User: Which surface of the archaeal transcription factor Pcc1 does this 72-residue minibinder cover?
Target: MNSDAEIRIDTPNAGIICKSIGVEGKRSIPRTEVNIDCSDDNLTIRISASDINALRAAINSYMRWINLVMELLEMV
Starting binder: DEERRRRKREKRRELRRKKRAIMERVARFMDEFLEEYSQGGGEDAEEEAEEELEAMMERAQYIAKVALARLA

Co-folded model of the target and the binder:
């Protein structure tokens, strides 16, 4: 039984975030599948995990990364 | 001529400050990441942690490079 989440973020930085996340398709988070859709102003992350704890961990990982990217871009 | 030299020095200082801030923020992120992974257990968790660490380092280098390029 899979647990699914969808994260939609509207930001003018969507392209940069997407490039930074989606570089390695071979890297795996155990028991998860991730699909990332990108446009100029929006990104959508779809996560499917085999249990709720794996789903929560994956969501936290992506949110921490996005926060780092946004903080760095504000410095420039 | 003296004003021109002052402006150049001020620009260099600001660039160095921003560059340092970017690198320090990335370093803190990696430190926080490593601390959380060290709480995991088991031999299988260590192997997965190493692969995830490599991926995060590549991502961090990429975004640091993008941020530094915007300073230029």
């Amino acid at each position: 039984m899979n647990s699914d989440a969808e994260i939609r973020i509207d930001t003018p930085n969507a392209g940069i975030i997407c490039k930074s996340i989606g570089v390695e398709g071979k890297r795996s988070i155990p028991r998860t599948e991730v699909n990332i859709d990108c446009s100029d102003d929006n990104l959508t992350i779809r996560i499917s995990a085999s249990d709720i704890n794996a789903l929560r961990a994956a969501i936290n990982s992506y949110m921490r990364w996005i926060n780092l990217v946004m903080e760095l871009l504000e410095m420039v | 001529d003296e004003e021109r030299r002052r402006r150049k020095r001020e620009k260099r200082r600001e660039l160095r400050r921003k560059k340092r801030a970017i690198m320090e923020r990335v370093a803190r992120f990696m430190d926080e990441f490593l601390e959380e992974y060290s709480q995991g257990g088991g031999e299988d968790a260590e192997e997965e942690a190493e692969e995830e660490l490599e991926a995060m380092m590549e991502r961090a280098q990429y975004i640091a490079k993008v941020a530094l390029a915007r300073l230029a």

Model: Its two helices cover a hydrophobic helical face that includes target W65, L68, V69 and L72. Around it, target R27, R64 and E71 form salt bridges with the binder. All structures and binding effects discussed here are computed predictions, not experimental measurements.

User: Is F33M+R59K harmful or helpful to the complex?

Model: Helpful, as predicted. Binder M33 rests against target R64, whereas F33 has no steady partner. K59 keeps the arginine's contacts with target W65 and the I21 backbone and adds a hydrogen bond to the G22 backbone. Either substitution could be responsible, and both enter the parent sequence, on which the next mutant builds.

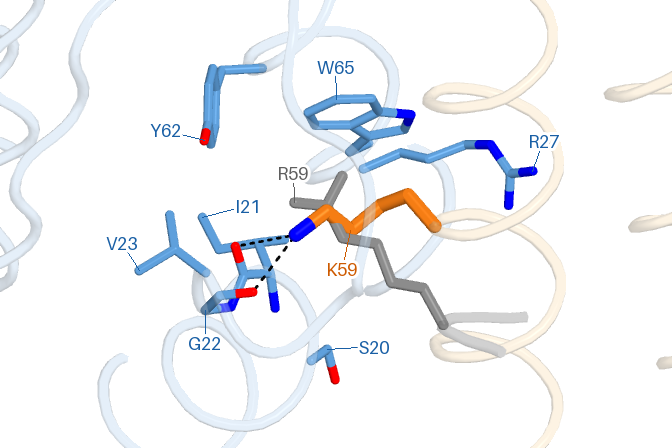
R59K is shown with the old side chain gray, the new one orange, and target residues including I21, G22 and W65 blue. Throughout, dashed lines are the polar contacts of just the one model drawn; the description keeps to bonds found in a majority of the models.

User: Say what K18W does to the interaction.

Model: It is predicted to loosen it greatly. Binder K18, in the first helix, only grazes target M75 and V76. The mutant cannot be placed reliably on the target, so contacts offer no explanation. The parent sequence stays.

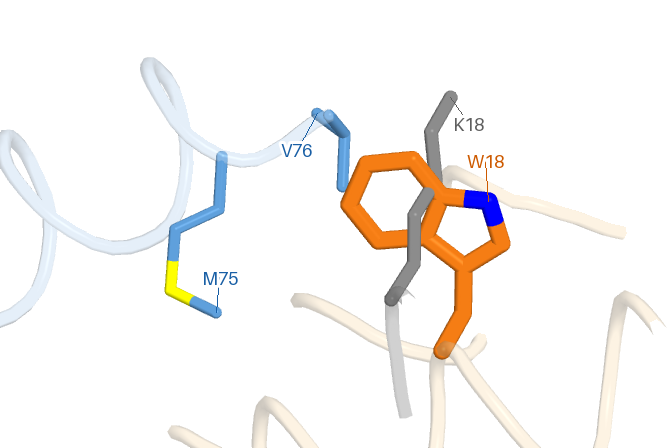
K18W is shown near target M75 and V76.

User: Describe how I63L binds compared with the parent sequence.

Model: More weakly, in the model, so I63 stays. In the binder's second helix, leucine still meets target S20, W65 and V69 but loses L68, and salt bridges to target R27 and R31 disappear elsewhere. Isoleucine's branching probably fits this hydrophobic patch better.

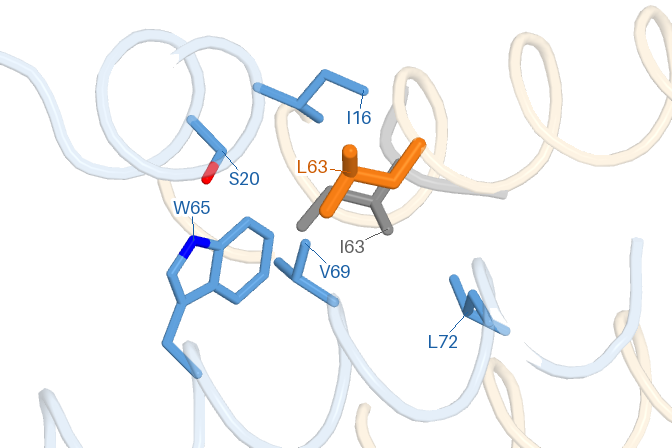
I63L is shown near target S20, W65 and V69, with the old binder laid onto the new pose.

User: True or false: M56S+A67R binds less tightly than the parent sequence.

Model: True, by prediction, and neither is kept. Binder M56 lies against target S61 and W65, while the short serine hardly reaches W65. R67 retains target L72 and adds L73, but brings a charge beside these leucines. Either lost packing or that mismatch could matter.

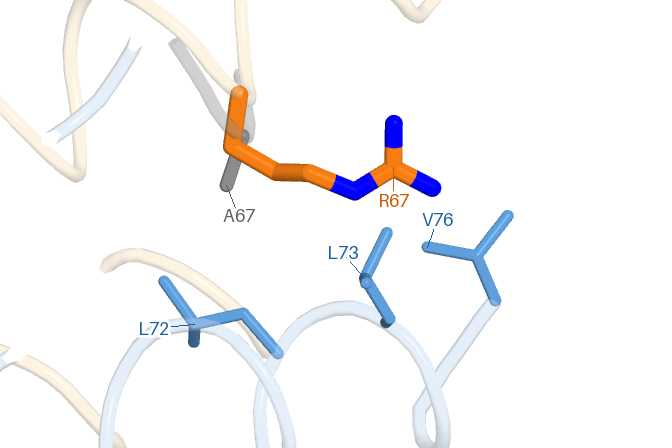
A67R is shown with target L72, L73 and V76.

User: Verdict on F29L+L71I?

Model: Strongly detrimental to predicted binding, so both are dropped. Binder L29 still meets target R64, W65 and L68, and I71 still meets target V76. Binder M56 loses target S61, but the contacts hardly explain so large a decline.

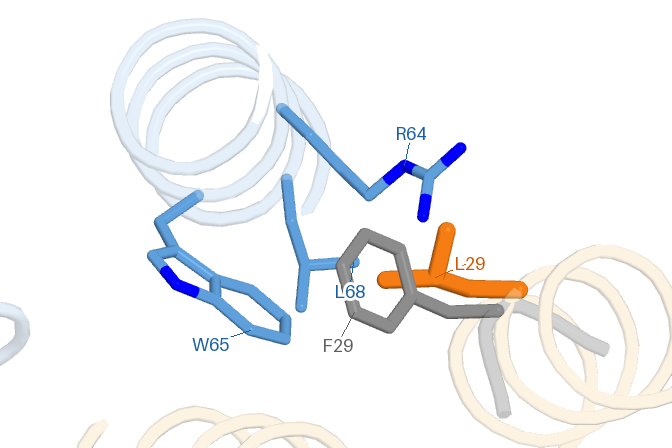
F29L is shown with target R64, W65 and L68.

User: What's the verdict on R25K+E58L?

Model: Unfavourable, with weaker binding expected. Binder K25 preserves the salt bridge to target E71 but lacks arginine's contact with L68. L58 loses the glutamate's faint touch on target K26 and R27, and binder K59 lets go of target G22. The parent sequence stands.

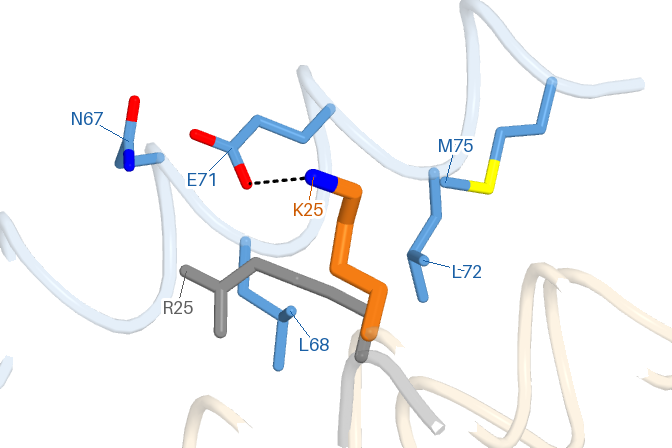
R25K is shown with target L68, E71, L72 and M75.

User: Is A55G harmful or helpful to the complex?

Model: Harmful, according to the prediction, and it is not kept. Binder A55 leans on target R27, while glycine makes no lasting contact. The salt bridge to R27 also passes from binder E54 to E51. Removing the methyl group plausibly costs both packing and helix stability.

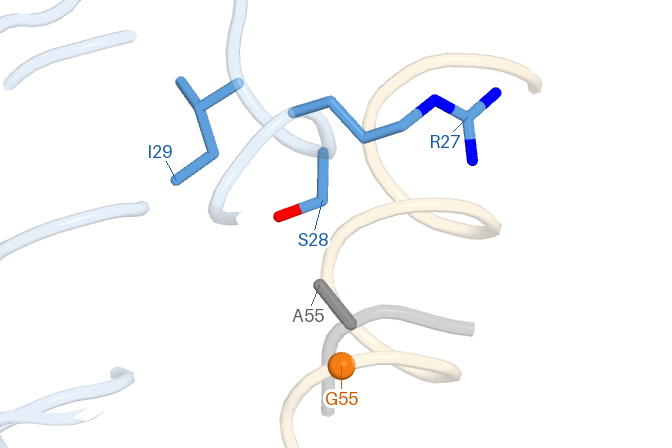
A55G is shown with target R27, S28 and I29.

User: Say what E36N+E58Q does to the interaction.

Model: It loosens the modelled interaction, so both glutamates stay. Binder N36 loses the salt bridge to target R64, and Q58 no longer brushes target K26 and R27. Neutral amides probably suit these positive neighbours less well, though their separate effects are unknown.

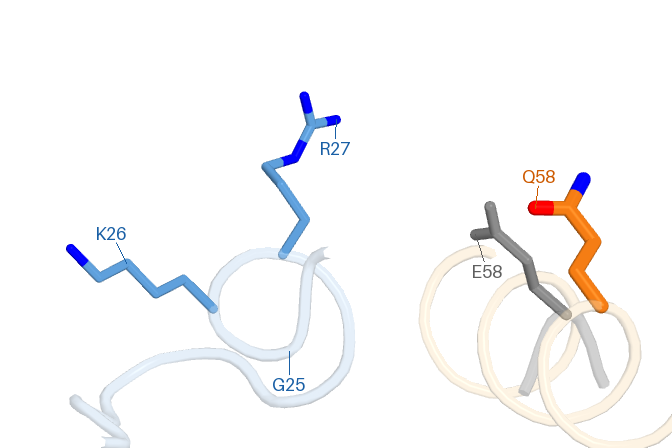
E58Q is shown with target G25, K26 and R27.

User: Describe how K18E+E52R binds compared with the parent sequence.

Model: About equally, as computed. Binder E18 gives up a marginal touch on target M75 and V76, while position 52 trades a graze of target P30 for packing against A57. These charge reversals seem tolerated together, but they are not carried forward.

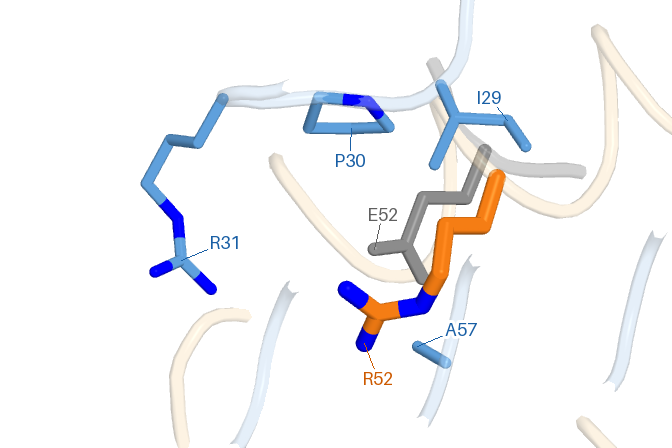
E52R is shown with target I29, P30, R31 and A57.

User: True or false: D44W binds less tightly than the parent sequence.

Model: False; it is predicted to bind more tightly. In the binder's connecting loop, D44 has no steady partner, and tryptophan only skims target N53 and R56. However, the backbone of binder G42 gains a hydrogen bond to R56, so the benefit may come from repositioning the loop. W44 joins the parent sequence.

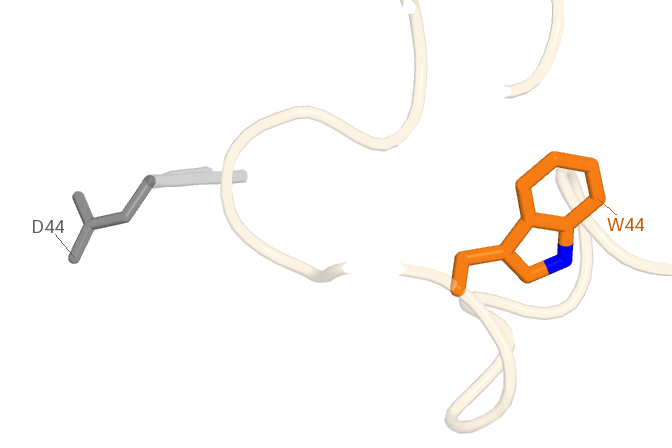
D44W is shown with the old binder laid onto the new pose and no target residue close enough to draw.

User: Verdict on E58V+L71H?

Model: Severely detrimental in the prediction, and discarded. In the current parent sequence, E58 forms a salt bridge with target R27 and a hydrogen bond to its backbone, while binder L71 covers target V76. Valine cannot make those polar bonds, but without a dependable pose for the mutant, the cause is uncertain.

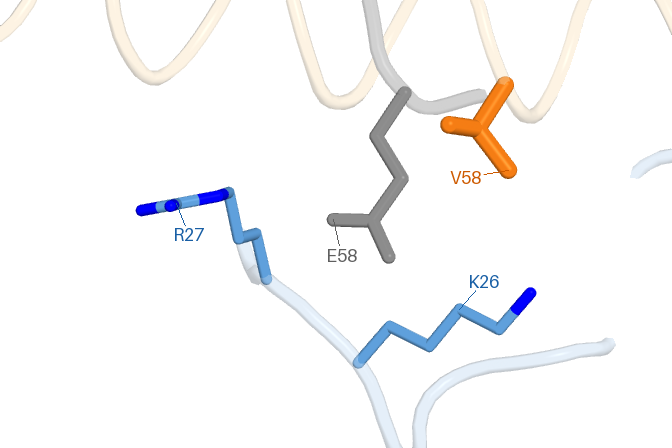
E58V is shown near target K26 and R27, with the mutant laid onto the earlier design's pose.

User: What's the verdict on M33F+E54R?

Model: Unfavourable: predicted binding weakens, and neither is adopted. Binder F33 touches target R64 as methionine does. R54 loses the glutamate's salt bridge to target R27 and may be repelled by it. Binder W44 gains packing on target P30 and A57, but binder G42 loses its hydrogen bond.

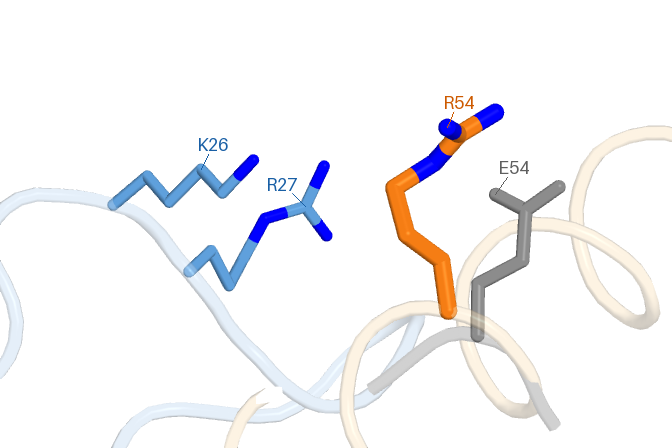
E54R is shown with target K26 and R27.

User: Is R25K+K59G harmful or helpful to the complex?

Model: Harmful, as modelled, so the parent sequence remains. Binder K25 again misses target L68. G59 loses lysine's hydrogen bonds to the backbone of target I21 and V23 and scarcely reaches W65. The whole binder also shifts, making it hard to blame any particular contact.

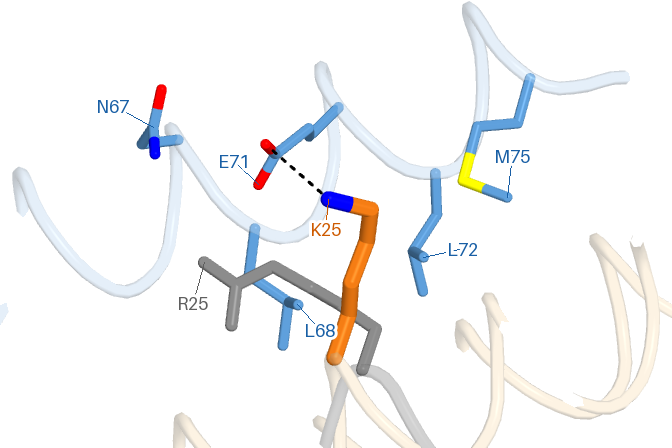
R25K is shown beside target L68, E71, L72 and M75.

User: Say what R70K does to the interaction.

Model: Nothing notable; the predicted interaction holds. Binder K70 keeps target V76 and adds L73, while binder E58 loses its hydrogen bond to the target R27 backbone. Either long, basic side chain appears adequate at this helix end, and R70 stays.

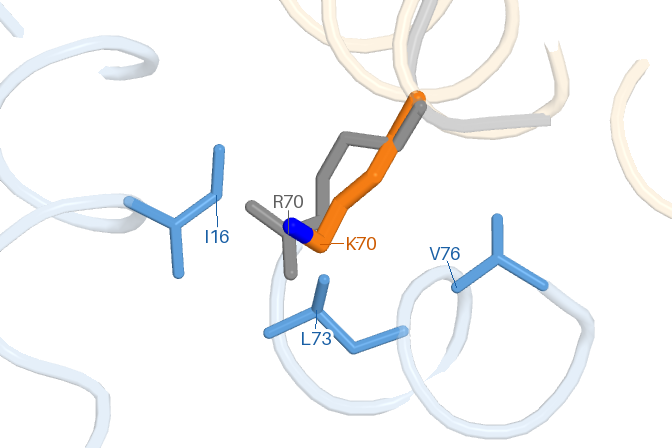
R70K is shown with target I16, L73 and V76.

User: Describe how A55L+A67I binds compared with the parent sequence.

Model: More tightly, by prediction. Where binder A55 meets target R27, leucine reaches S28, I29 and W65. Binder I67 keeps alanine's contact with target L72 and adds I16 and L73. The larger hydrophobic side chains probably fill space that alanine leaves open. Their contributions cannot be separated, and both enter the parent sequence.

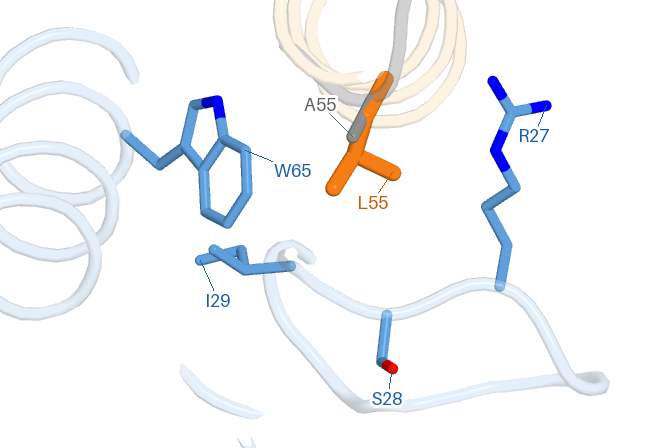
A55L is shown with target R27, S28, I29 and W65.

User: True or false: E43L+E54D binds less tightly than the parent sequence.

Model: False; computed binding is roughly equal. Binder L43 reaches target N60 from a previously unengaged loop position, while the shorter D54 loses the salt bridge to target R27. Gain and loss may cancel, or both may be small. Neither substitution is retained.

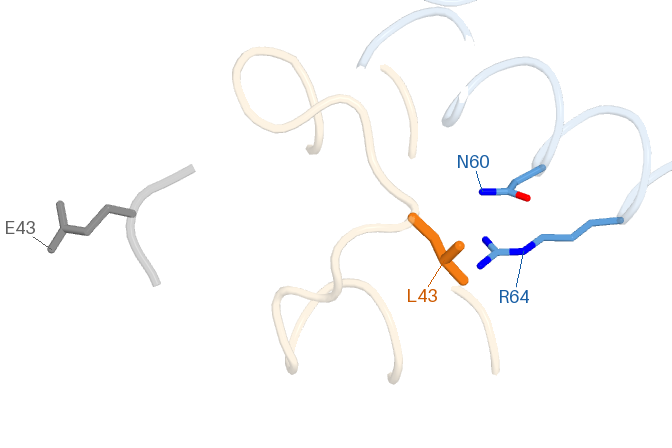
E43L is shown near target N60 and R64, with the old binder laid onto the new pose.

User: Verdict on E48M+L71F?

Model: Detrimental to expected binding, so the parent sequence is unchanged. Binder E48 lies against target P30 and R31 and pairs with the latter's charge, all of which methionine forfeits. Binder F71 still touches target V76. The visible loss is at position 48, though the bulkier ring could also contribute.

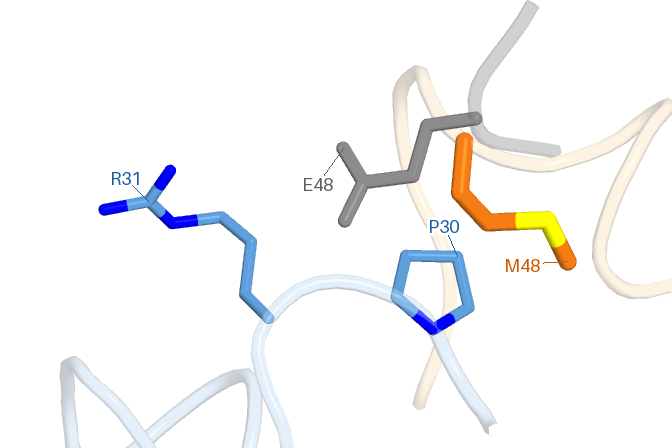
E48M is shown with target P30 and R31.

User: What's the verdict on F29E+K59T?

Model: Neutral, with predicted binding about unchanged. Binder E29 loses the ring's contact with target W65 but keeps L68 and forms a salt bridge with R64. Binder T59 still meets target W65, without lysine's hydrogen bonds to I21 and G22. The new charge pair may offset these losses. Neither is carried forward.

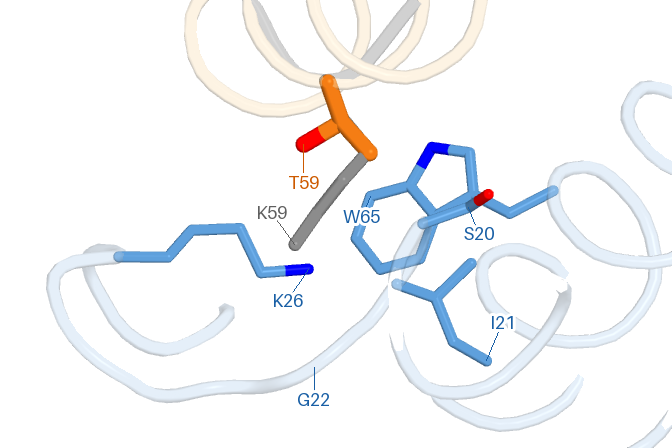
K59T is shown with target I21, G22 and W65.

User: Which design comes out best overall?

Model: The one carrying F33M+D44W+A55L+R59K+A67I, which is predicted to bind far better than the starting binder and has a confidently modelled interface.
Its sequence: DEERRRRKREKRRELRRKKRAIMERVARFMDEMLEEYSQGGGEWAEEEAEEELELMMEKAQYIAKVILARLA

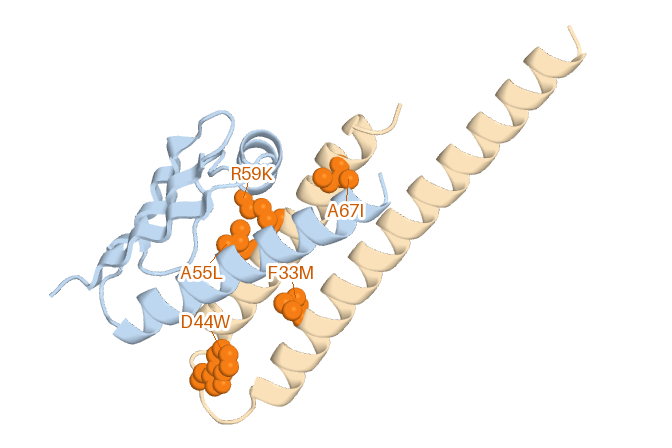
The final complex is shown with the target pale blue, the binder pale orange, and side chains that differ from the start as orange spheres.

User: What does this target want from a binder?

Model: The predictions favour close hydrophobic packing on its helical face. Binder I22, V26, F29, M56 and I63 cover the stretch from target R64 to M75, with isoleucine preferred over leucine at 63. Binder L55 and I67 together extend that packing, M33 and K59 help as a pair, and W44 helps in the loop, perhaps indirectly.

Around the rim, they favour complementary charges: binder R25 for target E71, binder E36 for target R64, binder E48 for target R31, and binder E54 and E58 for target R27. There is some latitude, since E54D, F29E and K59T each appear in a neutral mutant.

They argue against tryptophan at binder position 18 and glycine at 55. With less certainty, because these substitutions come in pairs, they also discourage shrinking M56, putting leucine at 29, replacing R25 or L71, and removing the negative charges that face the target's arginines.